# A nanobody on the HPr-family phosphocarrier protein of Nocardioides

The surface covered here is mostly the face of a β-sheet, with a few loop residues at its rim. Small greasy side chains sit among hydroxyl groups, and acidic residues lie along the edges. A binder therefore has to offer three things: greasy side chains of the right size, hydrogen-bonding groups, and charge in the right places. The target is an HPr-family phosphocarrier protein from Nocardioides, and the binder is a nanobody. Proteins of this family pass phosphoryl groups along in bacterial sugar uptake.

All structures here are computed models, and every gain, loss or lack of change is likewise a calculated estimate, not a measurement.

Target sequence: MTPKRSALGEPEPEPDEPGPSDQGGSASPTHASVTLTLINPTGLHARPAAQLATALGQLDAEVVVAANGRTADGASSLELLTLGTEQGSEITVSASGPDAQRAVDTARTLVEDGFGELEQDQPAT

Starting nanobody sequence: QVQLQESGGGLVQPGGSLRLSCAASGDLTNIIAVGWYRQAPGHQRELVAVKLVGLRPDYTESVKGRFTISRDNARKMVYLQMNSLKPEDTAVYYCNAEKVVYPGGRQKIVDYWGQGTQVTVSS

Modelled complex:
Amino acid sequence: MTPKRSALGEPEPEPDEPGPSDQGGSASPTHASVTLTLINPTGLHARPAAQLATALGQLDAEVVVAANGRTADGASSLELLTLGTEQGSEITVSASGPDAQRAVDTARTLVEDGFGELEQDQPAT
Amino acid sequence: QVQLQESGGGLVQPGGSLRLSCAASGDLTNIIAVGWYRQAPGHQRELVAVKLVGLRPDYTESVKGRFTISRDNARKMVYLQMNSLKPEDTAVYYCNAEKVVYPGGRQKIVDYWGQGTQVTVSS
């Protein structure tokens, strides 16, 4: 069993299969993570990025958002724009701190609501 | 795949210091968080320190001001400097890495763990 760690600078989108330890993630309530799929038409463009950054920035947690081999501070709308996401993109939200679970839940709610962009897609019948 | 190997544990007197090291190898792309956890006999594993890429580290309350997580990207090392050690810090310490992987084209999170290094604080 050979566990190691490196700070990463630049995520790559082509990882190998997971290693031998599938036992699970953090056992602490001060670290949480989730992968979500963006369903809104614009992905994390200016307004959705601002919504996400504002909501996460109010929490007592550090949050990173990963997509397309890039990472962004979840409280920075400018960095979120750099992820280059669009409808259907997957994002990973990883949070640490007293509000880590709230950060993940907040991101999930905003993503599932499509950042308010889904009203035009609501079935009108 | 990521392999993590801890070293630097040992026996130290209260008030002493240790530096734990975690050497990482394998495919280190898309690692978005590194951390240290500890487990004492009869207790659950607990977070000690975590560093999200590009952000400030965070620490469990009992070690704030005494422990510092850091990294050396060139050497692919993560460190935990432990100062002012107390008997309550006695535990096995584990290095952790959180990586984003793409099995079958789907984005997922995987945690990798070291096998641990013992820290014993005793007079």

Residues are numbered sequentially along each chain, not by an antibody numbering scheme.

In the starting model, CDR2 lies along one side of the site. The binder's Leu52 and Leu55 pack against the target's Glu62, Val63 and Val64, and the binder's Arg56 forms a salt bridge with the target's Glu62. CDR3 covers the other side. There the binder's Glu98 hydrogen-bonds to the target's His31, Ser33 and Ser94, its Ile109 packs on the target's Ser33, Val34 and Thr92, and its Arg106 pairs with the target's Glu90. The binder's Gln107 sits beside that same Glu90.

## 1. Arg56 to Ser

Trial 1 makes the mutation Arg56 to Ser in CDR2. The new sequence is superior by the score and becomes the parent sequence. Arg56 packs on the target's Glu62 and forms a salt bridge with it, while Ser56 only grazes that residue. The pose also shifts. Losing a salt bridge would normally argue against a mutation, so the contacts do not explain this gain.

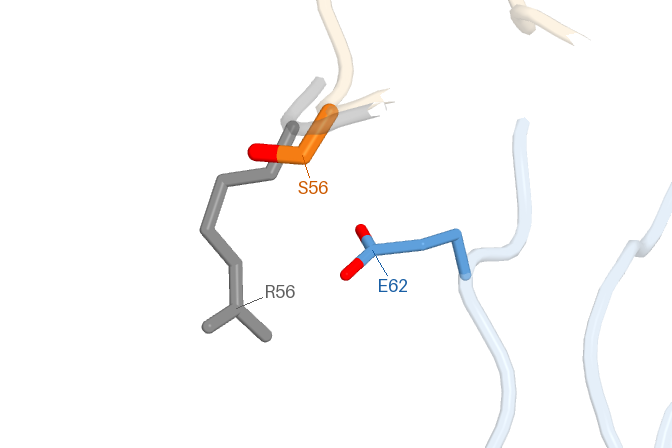
Close-up of Arg56 to Ser, with the old side chain in gray, the new one in orange and the target's Glu62 in blue. Throughout, dashed lines are the polar contacts of just the one model drawn; only those that persist from model to model count as bonds in the text.

## 2. Gln107 to Glu

Trial 2 makes the mutation Gln107 to Glu in CDR3. It is predicted to be severely damaging, and the parent sequence stays as it is. In the parent, Gln107 packs on the target's Thr35 and Glu90. Its side chain hydrogen-bonds to the target's Thr92 and to the backbone of the target's Ala66, and its own backbone bonds to Glu90. With Glu107 the model finds no placement it trusts, so there are no new contacts to read. A likely reason is repulsion between the new negative charge and the target's Glu90.

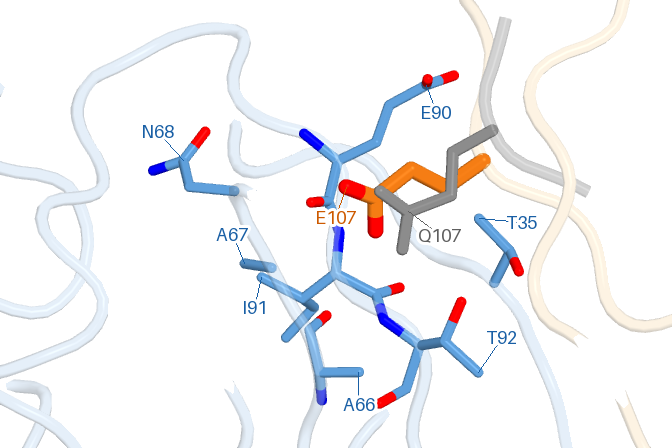
Close-up of Gln107 to Glu, laid onto the earlier design's pose, with the target's Thr35, Ala66, Glu90 and Thr92 among the residues drawn.

## 3. Gln107 to Asn

Trial 3 makes the mutation Gln107 to Asn, at the same CDR3 position. By the model, the variant is far less likely to bind, and it is not carried forward. Asn107 keeps its hydrogen bond to the target's Thr92 and its backbone bond to the target's Glu90, and its side chain adds a bond to the backbone of Glu90. It loses its packing on the target's Thr35 and its bond to the backbone of Ala66. The pose shifts, and the binder's Tyr102 now packs on the target's Asn68 and Gly69. Asn is shorter than Gln, which may be why the reach to Ala66 is lost.

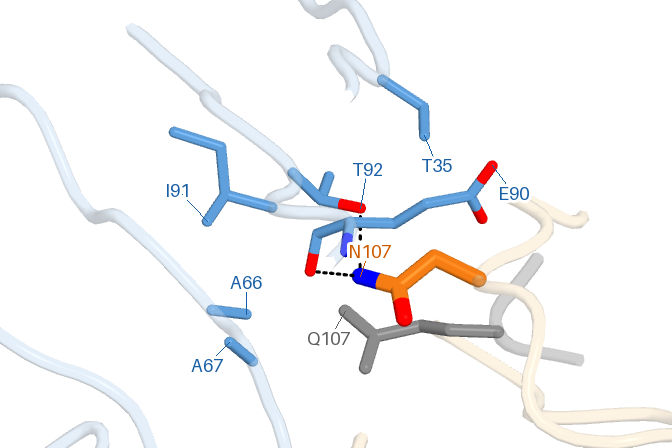
Close-up of Gln107 to Asn, the old binder laid onto the new pose, with the target's Thr35, Ala66, Glu90 and Thr92 among the residues drawn.

## 4. Ile32 to Leu, Asp58 to Asn and Gln107 to Asn

Trial 4 combines three mutations: Ile32 to Leu in CDR1, Asp58 to Asn in CDR2 and Gln107 to Asn in CDR3. Together they are predicted to boost binding, and the triple variant becomes the parent sequence. Ile32 only brushes the target, whereas Leu32 packs on its Ala66, Thr92 and Ser94. Asp58 hydrogen-bonds to the backbone of the target's Gly97; Asn58 bonds to the target's Ser96 instead and packs on both residues. Asn107 still packs on the target's Thr35 and Glu90 and keeps its backbone bond to Glu90, but its side-chain bonds to Ala66 and Thr92 are gone.

Since Gln107 to Asn alone scores far worse in this same parent, the other two mutations probably supply or enable the gain. The trial cannot say which of them matters more.

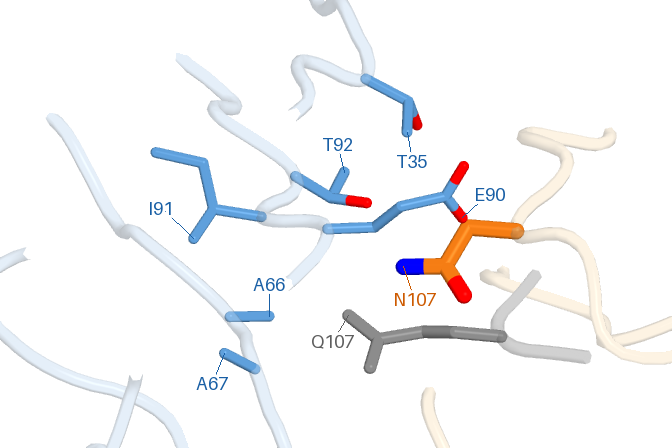
Close-up of Gln107 to Asn in the triple variant, with the target's Thr35, Ala66, Glu90 and Thr92 among the residues drawn.

## 5. Val53 to Glu, Ser56 to Gly and Tyr59 to Leu

Trial 5 changes three CDR2 residues: Val53 to Glu, Ser56 to Gly and Tyr59 to Leu. The result is far inferior by the score, so the parent sequence stands. Val53 packs on the target's Thr71, while Glu53 merely skims Thr71 and Val64. Position 56 has only a faint contact with the target's Glu62 before and after, and position 59 has no steady contact in either case. Elsewhere, the binder's Asn107 gains a hydrogen bond to the target's Thr92. Putting a charge where a greasy side chain was packing may contribute to the loss, but the three mutations are not separated.

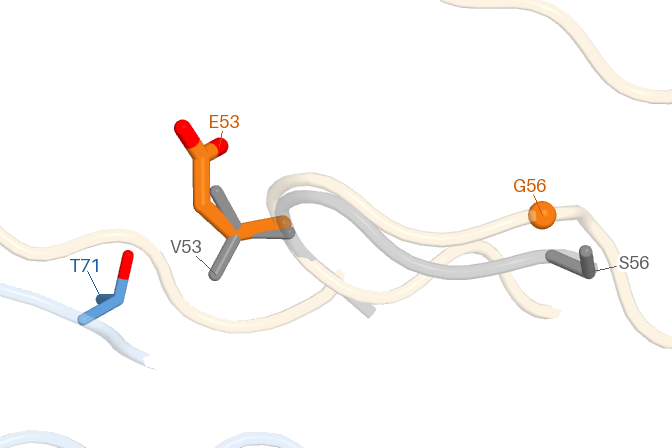
Close-up of Val53 to Glu and Ser56 to Gly, the old binder laid onto the new pose, with the target's Thr71.

## 6. Thr29 to Asp

Trial 6 makes the mutation Thr29 to Asp in CDR1. It is predicted to be tolerated, with a score about level with the parent sequence, which is kept. Neither Thr29 nor Asp29 has a steady contact with the target, although the pose shifts somewhat. The new charge probably matters little because the residue lies away from the interface.

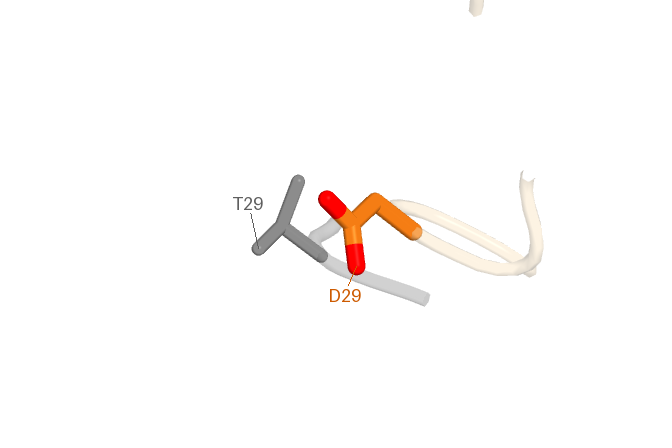
Close-up of Thr29 to Asp, where no target residue is close enough to be drawn.

## 7. Glu98 to Phe

Trial 7 makes the mutation Glu98 to Phe in CDR3. It is predicted to diminish binding greatly, and the parent sequence does not change. Glu98 hydrogen-bonds to the target's His31, Ser33 and Ser94, tying the loop to three polar side chains at once. With Phe98 the model cannot place the binder with confidence. The aromatic side chain cannot form those hydrogen bonds, which is a plausible reason for the loss.

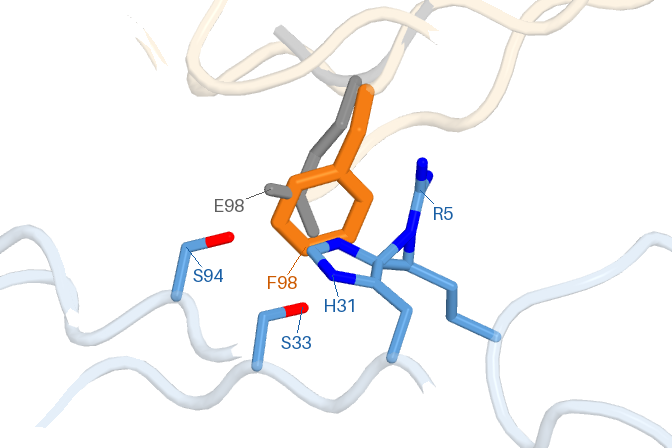
Close-up of Glu98 to Phe, laid onto the earlier design's pose, with the target's His31, Ser33 and Ser94 among the residues drawn.

## 8. Asn96 to Val

Trial 8 makes the mutation Asn96 to Val, near the start of CDR3. The variant is inferior by the score and is set aside. Asn96 has no steady contact with the target, while Val96 packs on the target's Leu8. The pose shifts, and the binder's Tyr37 also packs on Leu8 and hydrogen-bonds to its backbone. The binder's Ser56 now packs on the target's Glu62. The variant thus gains contacts yet scores worse, and nothing in those contacts explains why.

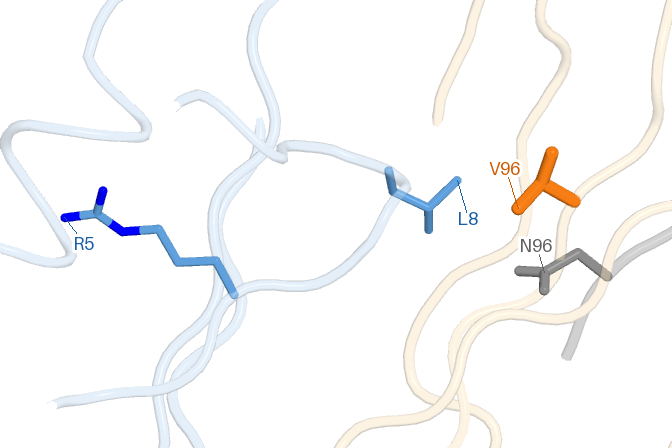
Close-up of Asn96 to Val, with the target's Arg5 and Leu8.

## 9. Val50 to Asn, Glu98 to Gln and Ile109 to His

Trial 9 combines Val50 to Asn in CDR2 with Glu98 to Gln and Ile109 to His in CDR3. By the model, this variant is much less likely to bind, and the parent sequence is retained. Val50 lightly touches the target's His31 and Ser96. Glu98 makes its three hydrogen bonds to His31, Ser33 and Ser94, and Ile109 packs on the target's Ser33, Val34 and Thr92. After the mutations, no reliable placement emerges. Two greasy side chains become polar and a charge disappears, any of which could hurt, but the trial does not isolate one.

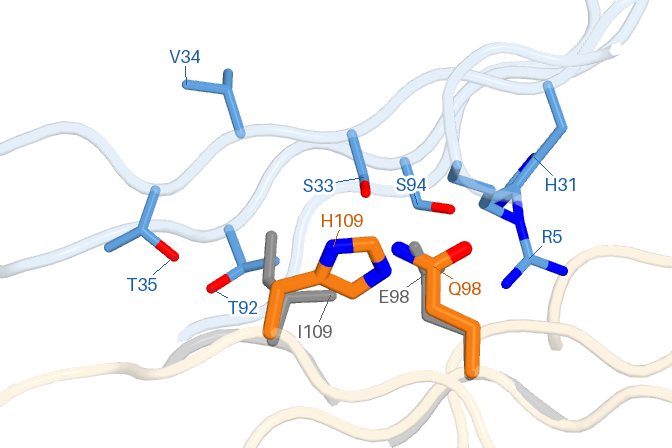
Close-up of Glu98 to Gln and Ile109 to His, laid onto the earlier design's pose, with the target's His31, Ser33, Val34, Thr92 and Ser94 among the residues drawn.

## 10. Leu28 to Ile

Trial 10 makes the mutation Leu28 to Ile in CDR1. It is predicted to be advantageous, and the variant becomes the parent sequence. Neither Leu28 nor Ile28 has a steady contact with the target, so any benefit is presumably indirect. The pose shifts: the binder's Tyr102 now packs on the target's Ala67 and Gly69 and hydrogen-bonds to the backbone of Gly69. In exchange, the binder's Leu32 and Val100 stop packing on the target's Thr92. How a swap between two side chains of equal size brings this about is not clear from the contacts.

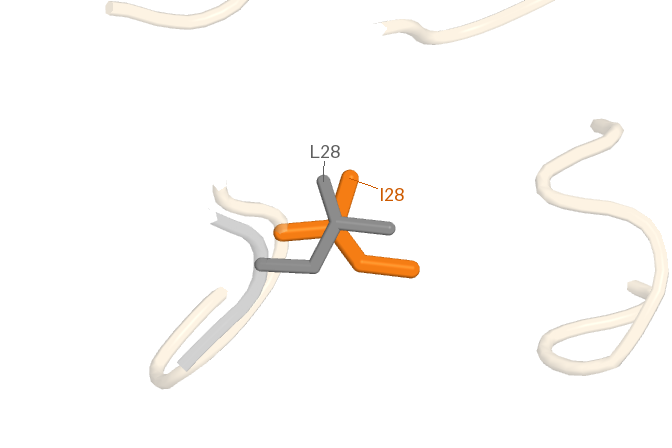
Close-up of Leu28 to Ile, where no target residue is close enough to be drawn.

## 11. Leu55 to Trp

Trial 11 makes the mutation Leu55 to Trp in CDR2. It is predicted to be highly damaging, and the parent sequence remains in place. Leu55 packs on the target's Glu62, Val63, Val64 and Asp73, but Trp55 keeps only Glu62 and Asp73. Neighbors are disturbed too. The binder's Leu52 no longer packs on the target's Glu62 and Ser94, and its Val50 leaves Ser96, while its Val53 gains contact with Val64. Trp is probably too bulky to settle where Leu fits.

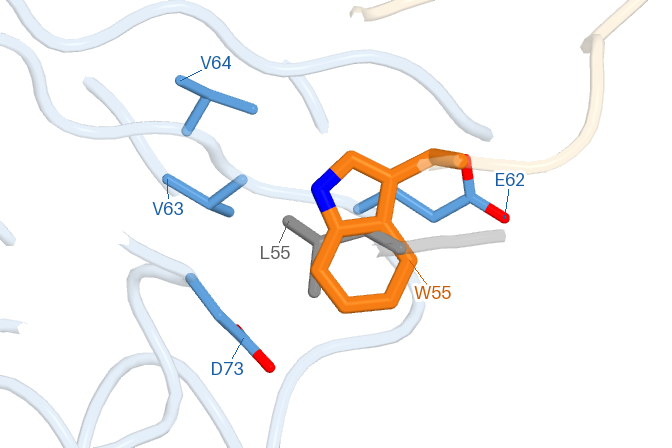
Close-up of Leu55 to Trp, with the target's Glu62, Val63, Val64 and Asp73.

## 12. Asn107 to Leu

Trial 12 makes the mutation Asn107 to Leu in CDR3. The variant is far inferior by the score and goes no further. In the current parent, Asn107 packs on the target's Thr35 and Glu90, hydrogen-bonds to Thr92 and bonds through its backbone to Glu90. Leu107 keeps the packing and the backbone bond and adds contact with the target's Ile91, but it loses the bond to Thr92. The binder's Leu32 and Val100 pack on Thr92 again, while its Tyr102 stops packing on Ala67 and Gly69. A greasy side chain cannot hydrogen-bond, which may be part of the cost here.

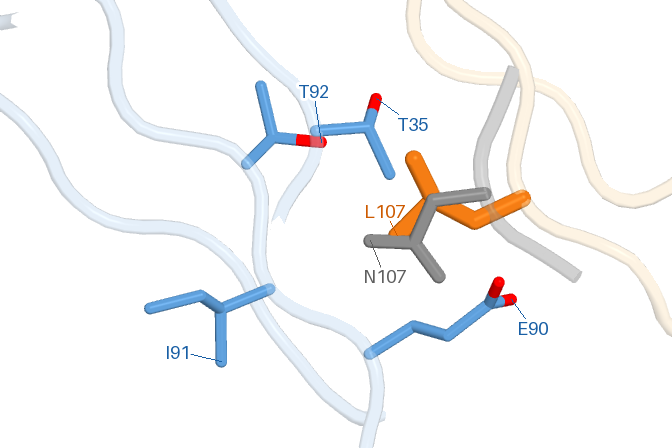
Close-up of Asn107 to Leu, the old binder laid onto the new pose, with the target's Thr35, Glu90, Ile91 and Thr92.

## 13. Leu52 to Ala, Ser56 to Asn and Tyr102 to His

Trial 13 combines Leu52 to Ala and Ser56 to Asn in CDR2 with Tyr102 to His in CDR3. Together they are predicted to weaken binding severely, and the parent sequence holds. Leu52 packs on six target residues: Glu62, Val63, Val64, Ser94, Ala95 and Ser96. Tyr102 packs on the target's Ala67 and Gly69 and bonds to the backbone of Gly69, while Ser56 scarcely meets Glu62. The variant yields no pose the model trusts. Ala is much smaller than Leu, so lost packing at position 52 is a reasonable suspect, though the other two mutations may share the blame.

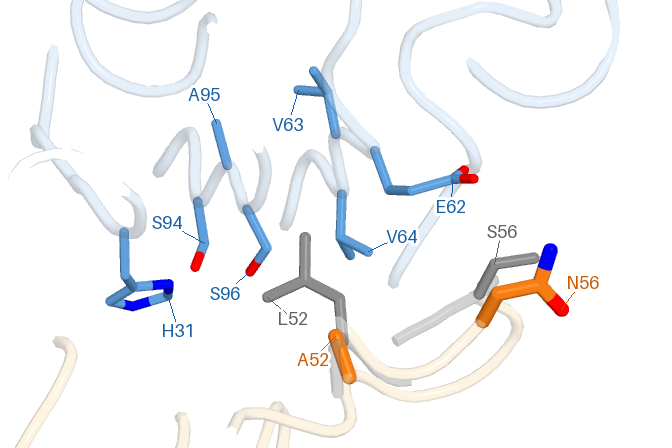
Close-up of Leu52 to Ala and Ser56 to Asn, with the target's Glu62, Val63, Val64, Ser94 and Ser96 among the residues drawn.

## 14. Val100 to Leu

Trial 14 makes the mutation Val100 to Leu in CDR3. It is predicted to be neutral, and the parent sequence is kept. Val100 has slight contact with the target's Ala66 and Thr92, whereas the larger Leu100 packs on Thr92. As the pose shifts, the binder's Tyr102 loses its packing on the target's Ala67 and Gly69. The gain and the loss may roughly cancel.

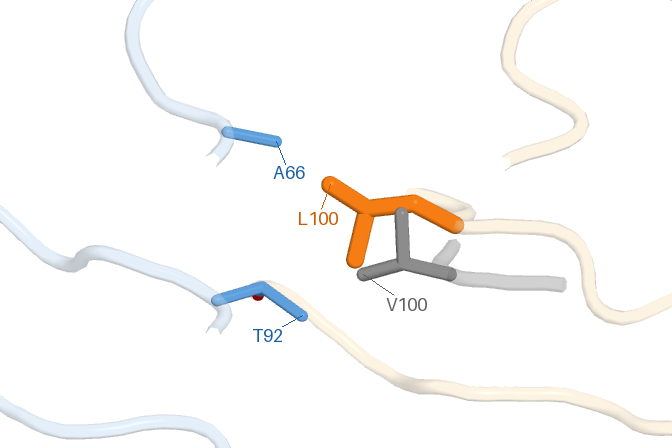
Close-up of Val100 to Leu, with the target's Ala66 and Thr92.

## 15. Asn107 to Glu

Trial 15 makes the mutation Asn107 to Glu in CDR3. By the model, the variant is less likely to bind, and it is not adopted. Glu107 keeps every contact Asn107 has with the target's Thr35, Glu90 and Thr92, and adds a side-chain bond to the backbone of Thr92. The binder's Leu32 and Val100 also pack on Thr92, while its Tyr102 leaves Ala67. The extra contacts do not rescue the score, perhaps because a negative charge again lies against the target's Glu90.

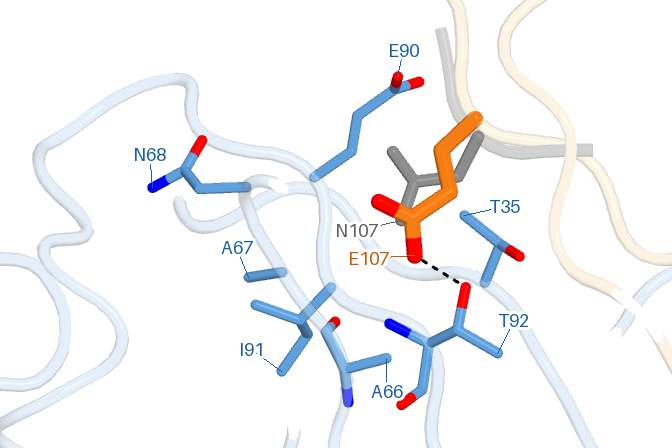
Close-up of Asn107 to Glu, the old binder laid onto the new pose, with the target's Thr35, Ala66, Glu90 and Thr92 among the residues drawn.

## 16. Glu98 to Asp

Trial 16 makes the mutation Glu98 to Asp in CDR3. It is predicted to be strongly damaging, so the parent sequence is unchanged. The hydrogen bonds from Glu98 to the target's His31, Ser33 and Ser94 all disappear, and Asp98 has only marginal contact with His31. The binder's Ile109 also stops packing on the target's Ser33 and Val34. Asp carries the same charge on a shorter side chain, so insufficient reach is the likely problem.

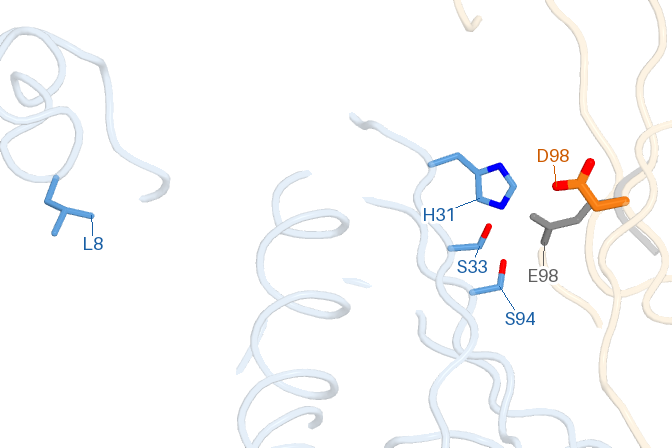
Close-up of Glu98 to Asp, with the target's His31, Ser33 and Ser94 among the residues drawn.

## 17. Val53 to Leu, Tyr59 to Trp and Asn107 to His

Trial 17 combines Val53 to Leu and Tyr59 to Trp in CDR2 with Asn107 to His in CDR3. The variant is far inferior by the score, and the parent sequence stays. Leu53 packs on the target's Thr71 just as Val53 does, while position 59 loses a faint contact with Pro29. His107 keeps the contacts of Asn107, packs on the target's Ile91 as well, and adds a side-chain bond to the backbone of Glu90. The binder's Tyr102, however, loses its packing on Ala67 and its bond to the backbone of Gly69. These changes do not clearly account for so large a drop, and the three mutations cannot be told apart.

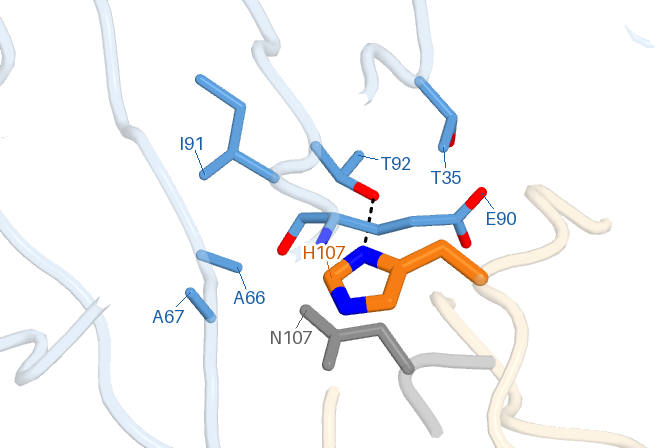
Close-up of Asn107 to His, with the target's Thr35, Ala66, Glu90, Ile91 and Thr92 among the residues drawn.

## The resulting sequence

The best design is the parent sequence set in trial 10. It carries Leu28 to Ile, Ile32 to Leu, Arg56 to Ser, Asp58 to Asn and Gln107 to Asn, and it is predicted to be far superior to the starting nanobody.

Final nanobody sequence: QVQLQESGGGLVQPGGSLRLSCAASGDITNILAVGWYRQAPGHQRELVAVKLVGLSPNYTESVKGRFTISRDNARKMVYLQMNSLKPEDTAVYYCNAEKVVYPGGRNKIVDYWGQGTQVTVSS

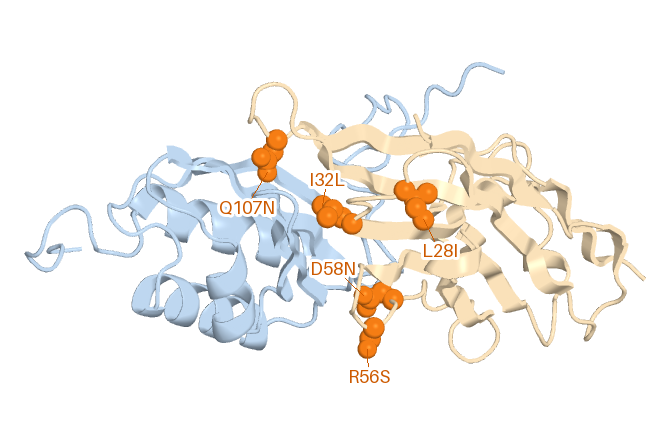
The whole final complex, with the target in pale blue, the binder in pale orange and the side chains that differ from the start as orange spheres.

## What this surface asks of a binder

The clearest demand is at position 98, where the predictions favor Glu. It meets the target's His31, Ser33 and Ser94 together. Phe and the shorter Asp each fail alone, and Gln fails in company.

Position 107, beside the target's Glu90, favors a polar, uncharged side chain, but the choice depends on its surroundings. Asn scores poorly in place of Gln by itself and succeeds alongside Leu32 and Asn58. Glu loses in both settings, Leu loses alone, and His loses within a triple mutation. Adding negative charge here is best avoided. The binder's Arg106, which pairs with the same Glu90, is never varied, so keeping it is prudent rather than proven.

CDR2 needs greasy side chains that fit. Leu55 suits the patch around the target's Val63 and Val64, and Trp does not. Leu52 has the broadest packing, and Val50, Val53 and CDR3's Ile109 also look worth keeping, though they were changed only in combinations. Ser56 is favored over Arg56 even though it gives up a salt bridge, a reminder that a visible contact is not always a gain.

Leu32 and Asn58 add contacts with the target's Ser94 and Ser96 and arrive in a successful trio, so their separate worth is unknown. Tyr102 reaches the target's Ala67 and Gly69 and is a sensible residue to hold. Away from direct contact, Ile28 is favored over Leu and Asn96 over Val, while positions 29 and 100 tolerate the single changes tried.